# Fitting a minibinder to a bacterial peptidase A2 domain

An arginine stands on an exposed strand of the target, a bacterial peptidase A2 domain-containing protein, bringing a positive charge to a site rich in phenylalanines. The binder is a 79-residue minibinder. All structures and binding effects described here are computed, not measured in a laboratory.

Target sequence: MPRNWASFPSFSLPVISLRVGGTIVRALVDTGASQSLVDPRLVKQLDLEREGLGWIVGIQTVPIQVPLVTVRGAAIGRCPLKPFKAGIIDLTNLRIGVQLVLGVNAFRGYRLQFNFAQGKLYLLS

Starting binder sequence: DNVSTFLYGIIHNIFLALLKSDNNFEIRVLFKKKILILEKKGKKVSITLNGKTKTFDLKKDEKKEAIKYLKKVLKEFLQ

The predicted pose of the binder on its target:
Amino acid sequence: MPRNWASFPSFSLPVISLRVGGTIVRALVDTGASQSLVDPRLVKQLDLEREGLGWIVGIQTVPIQVPLVTVRGAAIGRCPLKPFKAGIIDLTNLRIGVQLVLGVNAFRGYRLQFNFAQGKLYLLS
Amino acid sequence: DNVSTFLYGIIHNIFLALLKSDNNFEIRVLFKKKILILEKKGKKVSITLNGKTKTFDLKKDEKKEAIKYLKKVLKEFLQ
Repeated sequence: MPRNWASFPSFSLPVISLRVGGTIVRALVDTGASQSLVDPRLVKQLDLEREGLGWIVGIQTVPIQVPLVTVRGAAIGRCPLKPFKAGIIDLTNLRIGVQLVLGVNAFRGYRLQFNFAQGKLYLLS
Repeated sequence: DNVSTFLYGIIHNIFLALLKSDNNFEIRVLFKKKILILEKKGKKVSITLNGKTKTFDLKKDEKKEAIKYLKKVLKEFLQ
């Protein structure tokens, strides 16, 4: 059976590895966010093109406007993610070593199952 | 306790995002052999713990009641 899950440390923030094209990317899975976010260094590495502006609301309640890109060719295990928009913002201030935050829009077509004890995130159809 | 406080915050924030989302979505969380299911279908939001489901209708302005019920359910889920 093809792998339909990603691992993260047990009882920790769900920081996973996923493939984006030919690159392995560290990402935080944050289904508390409707919009995905991407670090500008990853945008440059993947040669993504800006597609206008979008609004994001982070931990601060004030919305801010950021440039948008579309992330394509992402996969978790054997589960392809549909293309998703992400706002460009410096993620180093999170201090968790991620270049990508996967919001709800990254998982269209999947149901998510978190097992924090095992440290596994399953993508279910 | 640190685990319970952590999970409470994560699940609470997930639910707030579901309330704001225009998408249908289902999230399942497993803890101590218990399953919590949070689901959005159109303007209806459901919270299921151990097979017991309660549904709230955002067209009827039940957002505050849904959040209040989630807080009650989380106390039971995280025991």

In the starting model, the binder's first strand pairs with the target's through backbone hydrogen bonds to Leu112 and Phe114, and binder Glu26 meets that arginine, Arg111. The binder's first helix lies against target Phe11, Phe116 and Gly32. Each trial alters the reference, meaning the best design so far, and is compared with it.

## Trial 1

Does Leu30Met tend to improve or spoil binding?

Result: It tends to spoil predicted binding, and the reference stays. Leu30, on the binder's first strand, rests against target Gln113 and forms a backbone hydrogen bond with Phe114. With methionine, the binder cannot be placed reliably. The more flexible, unbranched side chain may give the paired strand less support.

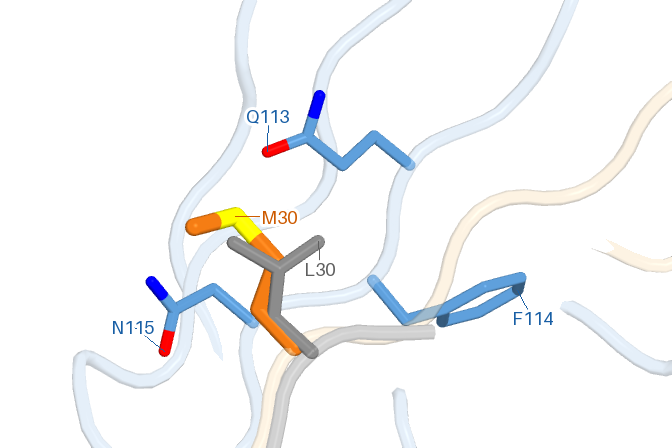
Leu30Met, with the old side chain in gray, the new one in orange, and target Gln113, Phe114 and Asn115 in blue. In every panel, a dashed line is a polar contact in that particular model; the text counts only contacts that most of the models share.

## Trial 2

Would Lys20Arg be a gain or a loss for binding?

Result: A large predicted gain, and this design becomes the reference. Lys20, on the binder's first helix, has no consistent target contact, whereas arginine donates a hydrogen bond to the backbone of target Gly32. Both are positive, so the benefit probably comes from arginine's longer reach and broader set of hydrogen-bond donors.

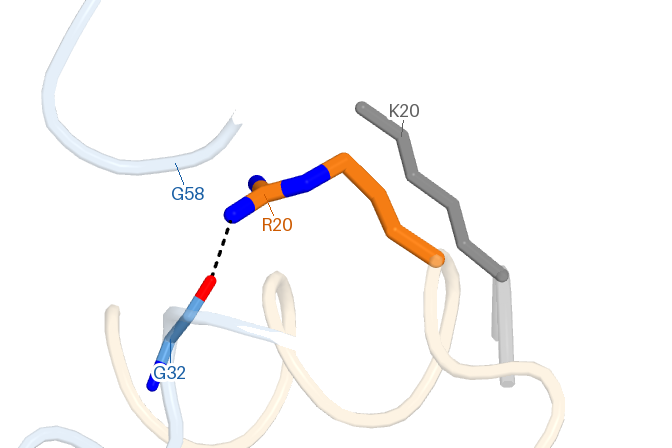
Lys20Arg beside target Gly32 and Gly58.

## Trial 3

How do Phe6Glu, Glu26Arg and Arg28Lys rate as a combined modification?

Result: Very harmful to predicted binding, so none is kept. In the reference, binder Phe6 nestles against target Phe11, Ser12 and Phe116, Glu26 forms a salt bridge with target Arg111, and Arg28 hydrogen-bonds to target Gln113. The variant has no dependable bound arrangement. A charge among aromatic rings and a positive residue facing Arg111 both look unfavorable, but their effects cannot be separated here.

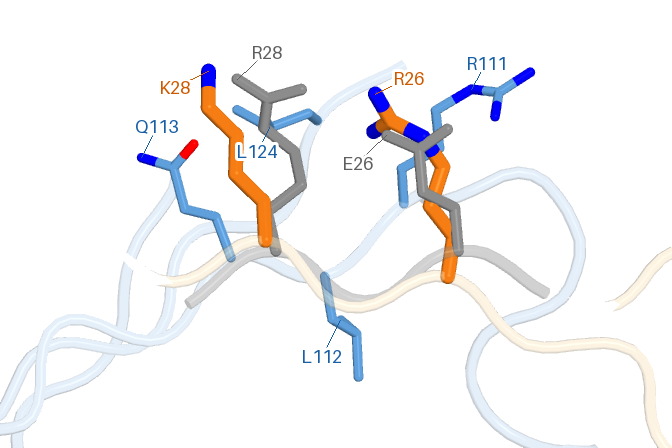
Arg28Lys and Glu26Arg laid onto the reference pose, with target Arg111, Leu112, Gln113 and Leu124.

## Trial 4

Does Leu30Asn do anything to binding at all?

Result: Yes, it greatly weakens predicted binding and is dropped. Binder Leu30 lies against target Gln113, but with asparagine the model finds no convincing complex. Asparagine is polar and generally a poorer strand former, so it may undermine both that contact and the backbone pairing.

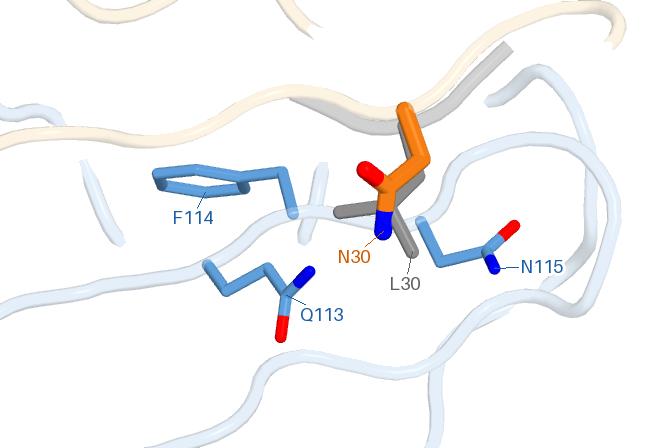
Leu30Asn with target Gln113, Phe114 and Asn115.

## Trial 5

Is Ile10Met likely to improve binding or spoil it?

Result: It is predicted to spoil it, so isoleucine stays. Ile10, on the binder's first helix, touches target Phe116, while methionine meets target Asp30 and Phe114 instead, and the binder shifts. Binder Val3 gains target Ser12 and Phe116, binder Phe6 trades Phe11 and Ser12 for Pro14, and binder Ala17 leaves Gly32. The new contacts apparently do not repay the disturbed seating of the helix.

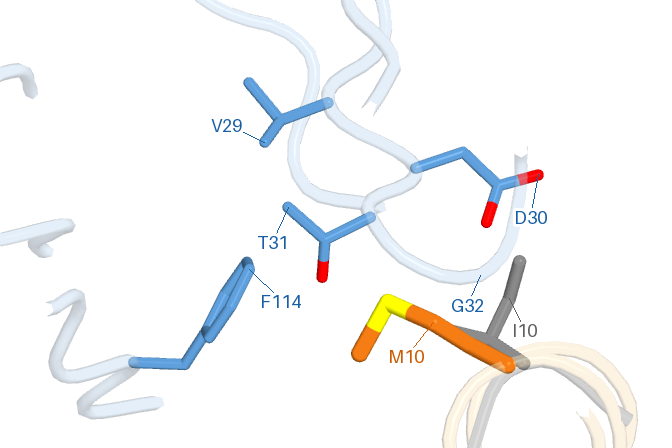
Ile10Met, with the old binder laid onto the new pose, near target Asp30, Thr31, Gly32 and Phe114.

## Trial 6

Would binding gain or lose from Ile14Val?

Result: It loses heavily in the prediction, and the reference holds. Ile14, on the binder's first helix, only grazes target Thr31, yet removing one carbon leaves the binder's placement uncertain. So light a contact hardly explains this, though the position may need bulk to fill space beside the helix.

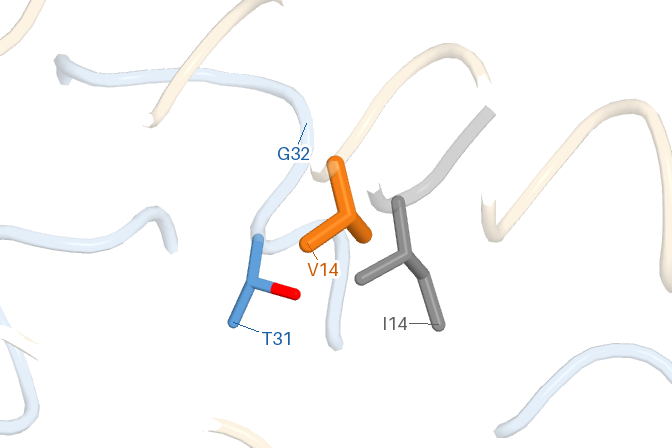
Ile14Val near target Thr31 and Gly32.

## Trial 7

How does Ile27Arg rate as a change to binding?

Result: Very harmful, by the prediction, and it is set aside. Ile27, on the binder's first strand, sits against target Thr31 and Phe114. The arginine variant yields no trustworthy complex, probably because a long, charged side chain is costly to bury in a largely nonpolar spot.

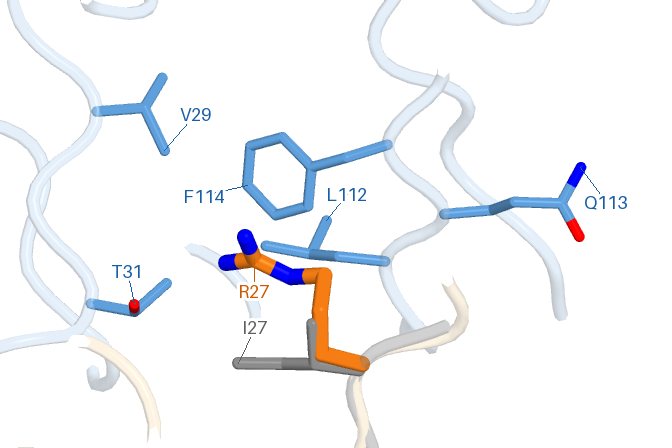
Ile27Arg laid onto the reference pose, with target Val29, Thr31, Leu112 and Phe114.

## Trial 8

Does Glu26Lys make any difference to binding?

Result: Yes, modelled binding is far weaker, so glutamate stays. Binder Glu26 pairs its negative charge with target Arg111 while its backbone bonds to Leu112. With lysine, no clear binding position emerges. Reversing the charge presumably turns an attraction into a repulsion.

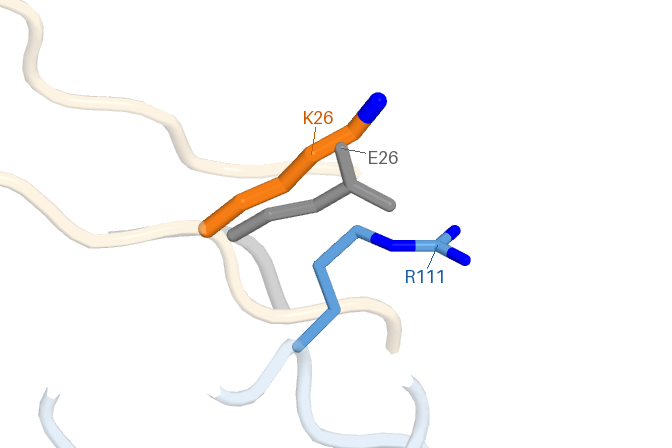
Glu26Lys beside target Arg111.

## Trial 9

Does Ile27Gly tend to help or hurt binding?

Result: It hurts predicted binding badly and is not kept. Glycine has no side chain to lay against target Thr31 and Phe114, and the bound arrangement becomes uncertain. It probably leaves a gap and loosens the strand. Together with the arginine result, this suggests a need for nonpolar bulk here.

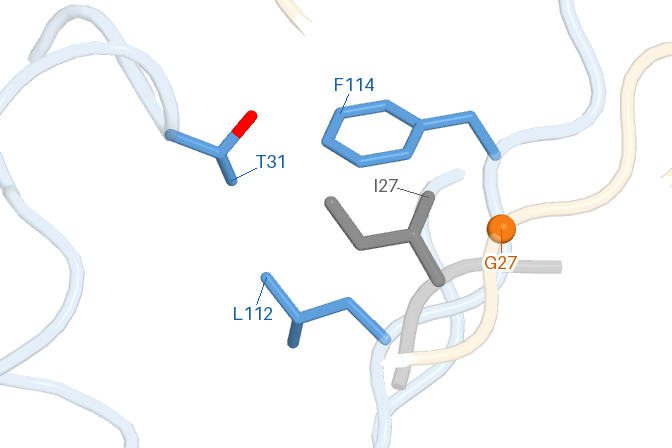
Ile27Gly with target Thr31, Leu112 and Phe114.

## Trial 10

Is Glu39Leu a gain or a loss for binding?

Result: A large predicted loss, leaving the reference unchanged. Glu39, on the binder's second strand, has no persistent contact with the target, yet the leucine variant cannot be positioned with confidence. The contacts do not explain this result.

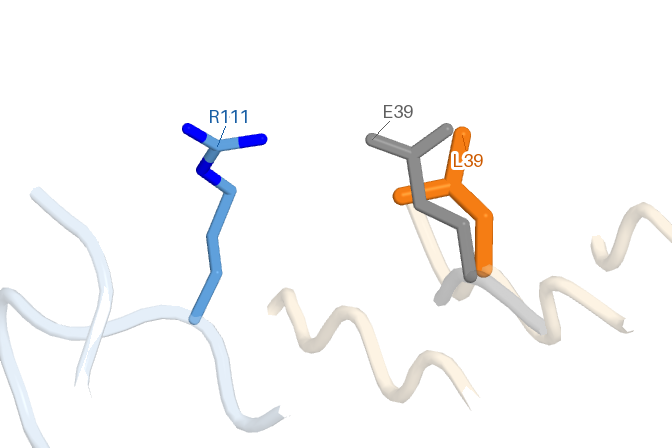
Glu39Leu shown with target Arg111.

## Trial 11

How should Phe6Met be rated for binding?

Result: Very harmful in the model, so phenylalanine remains. From the binder's first helix, Phe6 contacts target Phe11, Ser12 and Phe116. Methionine is also nonpolar, but gives no reliable complex. The target's aromatic patch seems to favor a flat, rigid ring over a flexible chain.

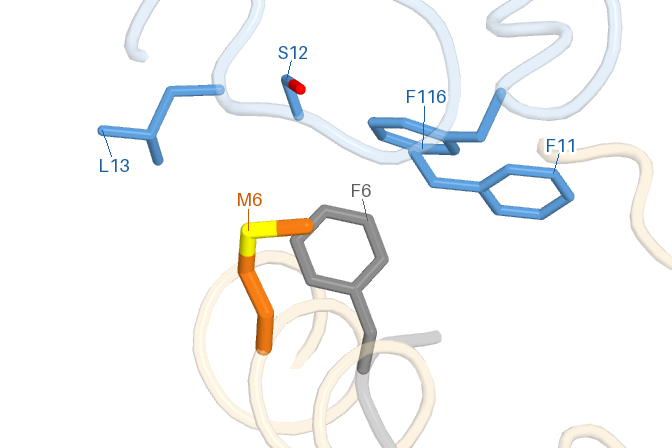
Phe6Met among target Phe11, Ser12, Leu13 and Phe116.

## Trial 12

Do Phe6Trp, Glu26Arg and Leu30Ile together do anything to binding?

Result: Yes, they sharply weaken predicted binding, and all are dropped. The original residues meet the target's aromatic patch, Arg111 and Gln113, respectively, while the variant has no settled placement. The charge reversal is a suspect, given Glu26Lys, but neither the larger ring nor the isoleucine can be judged separately.

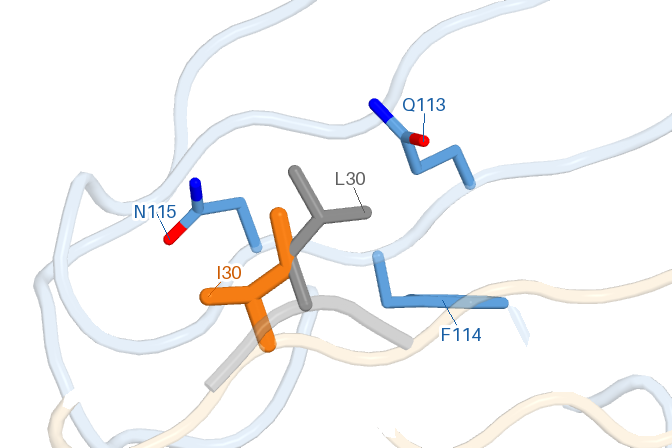
Leu30Ile with target Gln113, Phe114 and Asn115.

## Trial 13

Do Arg20Val, Glu26Asp and Arg28Lys tend to improve or spoil binding?

Result: They spoil predicted binding severely, and the reference stands. No credible bound arrangement is found. Valine cannot make binder Arg20's side-chain hydrogen bond to target Gly32. Aspartate and lysine keep their predecessors' charges but are shorter, and may reach target Arg111 and Gln113 less well. Any of the three could contribute.

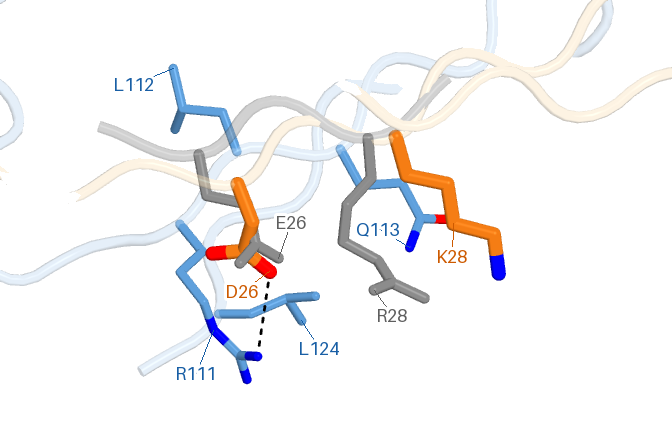
Arg28Lys and Glu26Asp with target Arg111, Leu112, Gln113 and Leu124.

## Trial 14

Would Glu26Ile count as a gain or a loss for binding?

Result: A large computed loss, so it is discarded. Isoleucine suits strands but cannot form glutamate's salt bridge with target Arg111, and the binder's position becomes doubtful. Since an uncharged residue fares badly too, the attraction itself appears to matter, beyond simply avoiding repulsion.

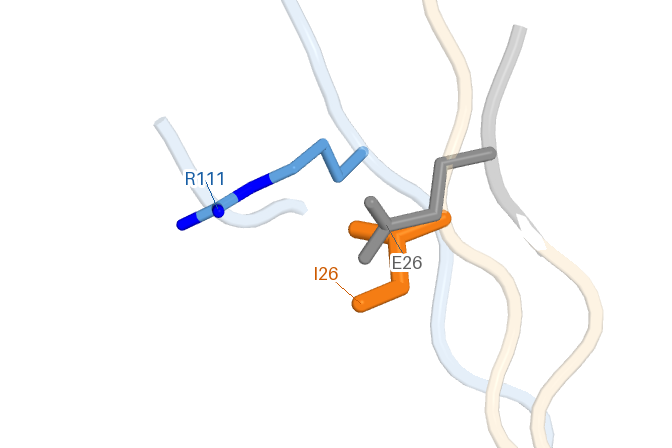
Glu26Ile beside target Arg111.

## Trial 15

How does Asn23Glu rate as a modification?

Result: Highly beneficial to predicted binding, and it joins Lys20Arg in the new reference. Binder position 23, in the loop between the first helix and first strand, touches target Val104 both before and after, so the contacts do not explain the gain. One possibility is a longer-range attraction between the new negative charge and target Arg108.

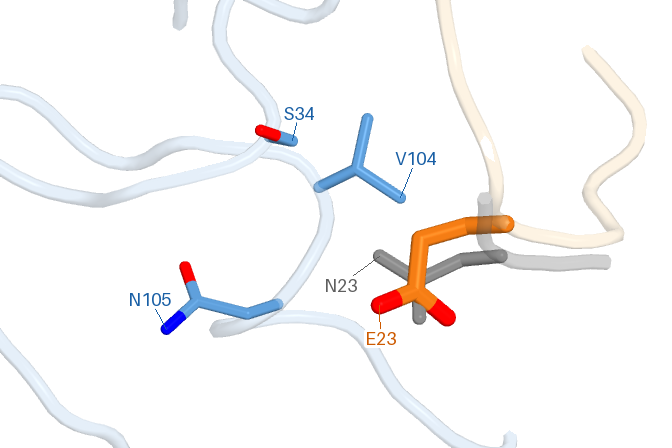
Asn23Glu near target Ser34, Val104 and Asn105.

## Trial 16

Do Ile14Met, Phe25Ile and Leu30Val together change binding at all?

Result: Yes, they strengthen predicted binding, and all three enter the reference. Where binder Ile14 only brushes target Thr31, Met14 reaches Phe114 and Phe116. On the binder's strand, Ile25 keeps the contact with target Val104, and Val30 keeps those with target Gln113 and Asn115, plus the backbone bond to Phe114. Methionine's added packing and the strand preference of isoleucine and valine could each help, but no single replacement can take the credit.

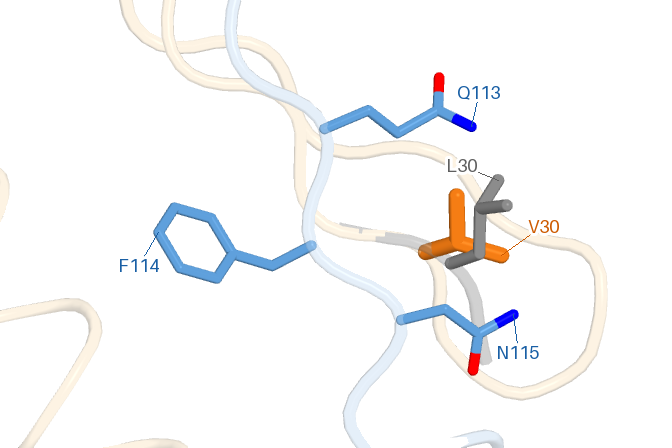
Leu30Val with target Gln113, Phe114 and Asn115.

## Trial 17

Does Val29Met tend to improve binding or spoil it?

Result: It is predicted to spoil it greatly, so valine stays. Val29, on the binder's first strand, touches target Phe116, whereas methionine meets Phe114. Binder Phe6 and Met14 also lose their contacts with Phe116, suggesting that the longer side chain disrupts the cluster around that ring.

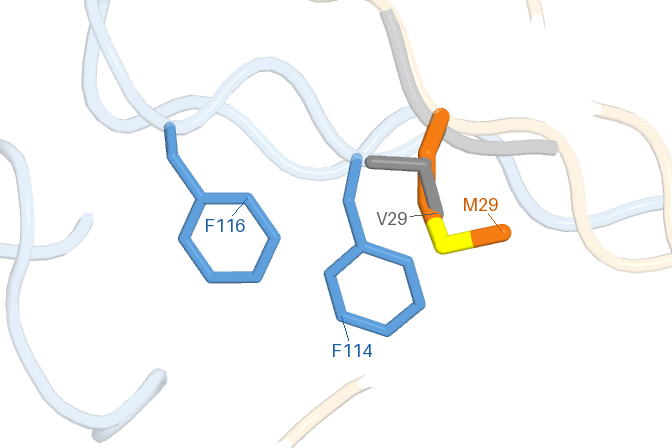
Val29Met with target Phe114 and Phe116.

## What does this target want from a binder?

The best design comes from trial 16 and is predicted to bind far better than the start. It carries Ile14Met, Lys20Arg, Asn23Glu, Phe25Ile and Leu30Val.

Final binder sequence: DNVSTFLYGIIHNMFLALLRSDENIEIRVVFKKKILILEKKGKKVSITLNGKTKTFDLKKDEKKEAIKYLKKVLKEFLQ

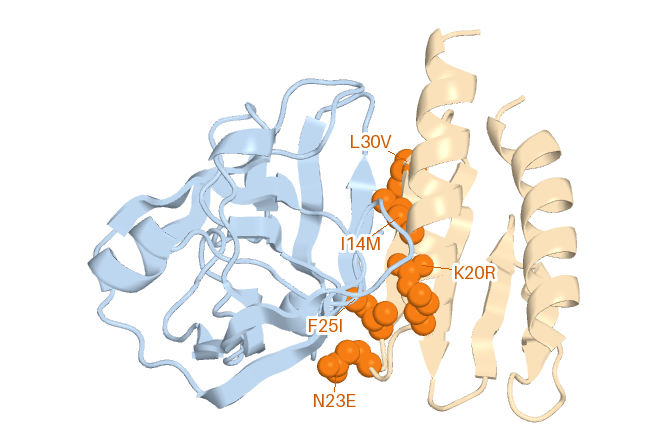
The whole final complex, with the target in pale blue, the binder in pale orange, and side chains that differ from the start as orange spheres.

The predictions favor a binder strand whose positions 26, 28 and 30 pair with the backbone of target Leu112 and Phe114. Along it, they favor glutamate at 26 facing target Arg111, isoleucine at 27, a compact valine at 29, and leucine or valine at 30, although valine appears only in combination. Binder Arg28 hydrogen-bonds to target Gln113 despite lying near the like-charged Arg111, and is never replaced alone.

On the helix, they favor phenylalanine at 6 and isoleucine at 10 against target Phe116, with methionine at 14 as part of the best combination. Arginine at 20, reaching the backbone of target Gly32, and glutamate at loop position 23 each bring a large predicted gain.

They disfavor removing the negative charge at binder position 26, putting arginine or glycine at 27, shrinking 14, and placing asparagine at 30 or leucine at 39. Methionine fares worse at 6, 10, 29 and 30, so in these models a nonpolar side chain also needs a shape that fits its place.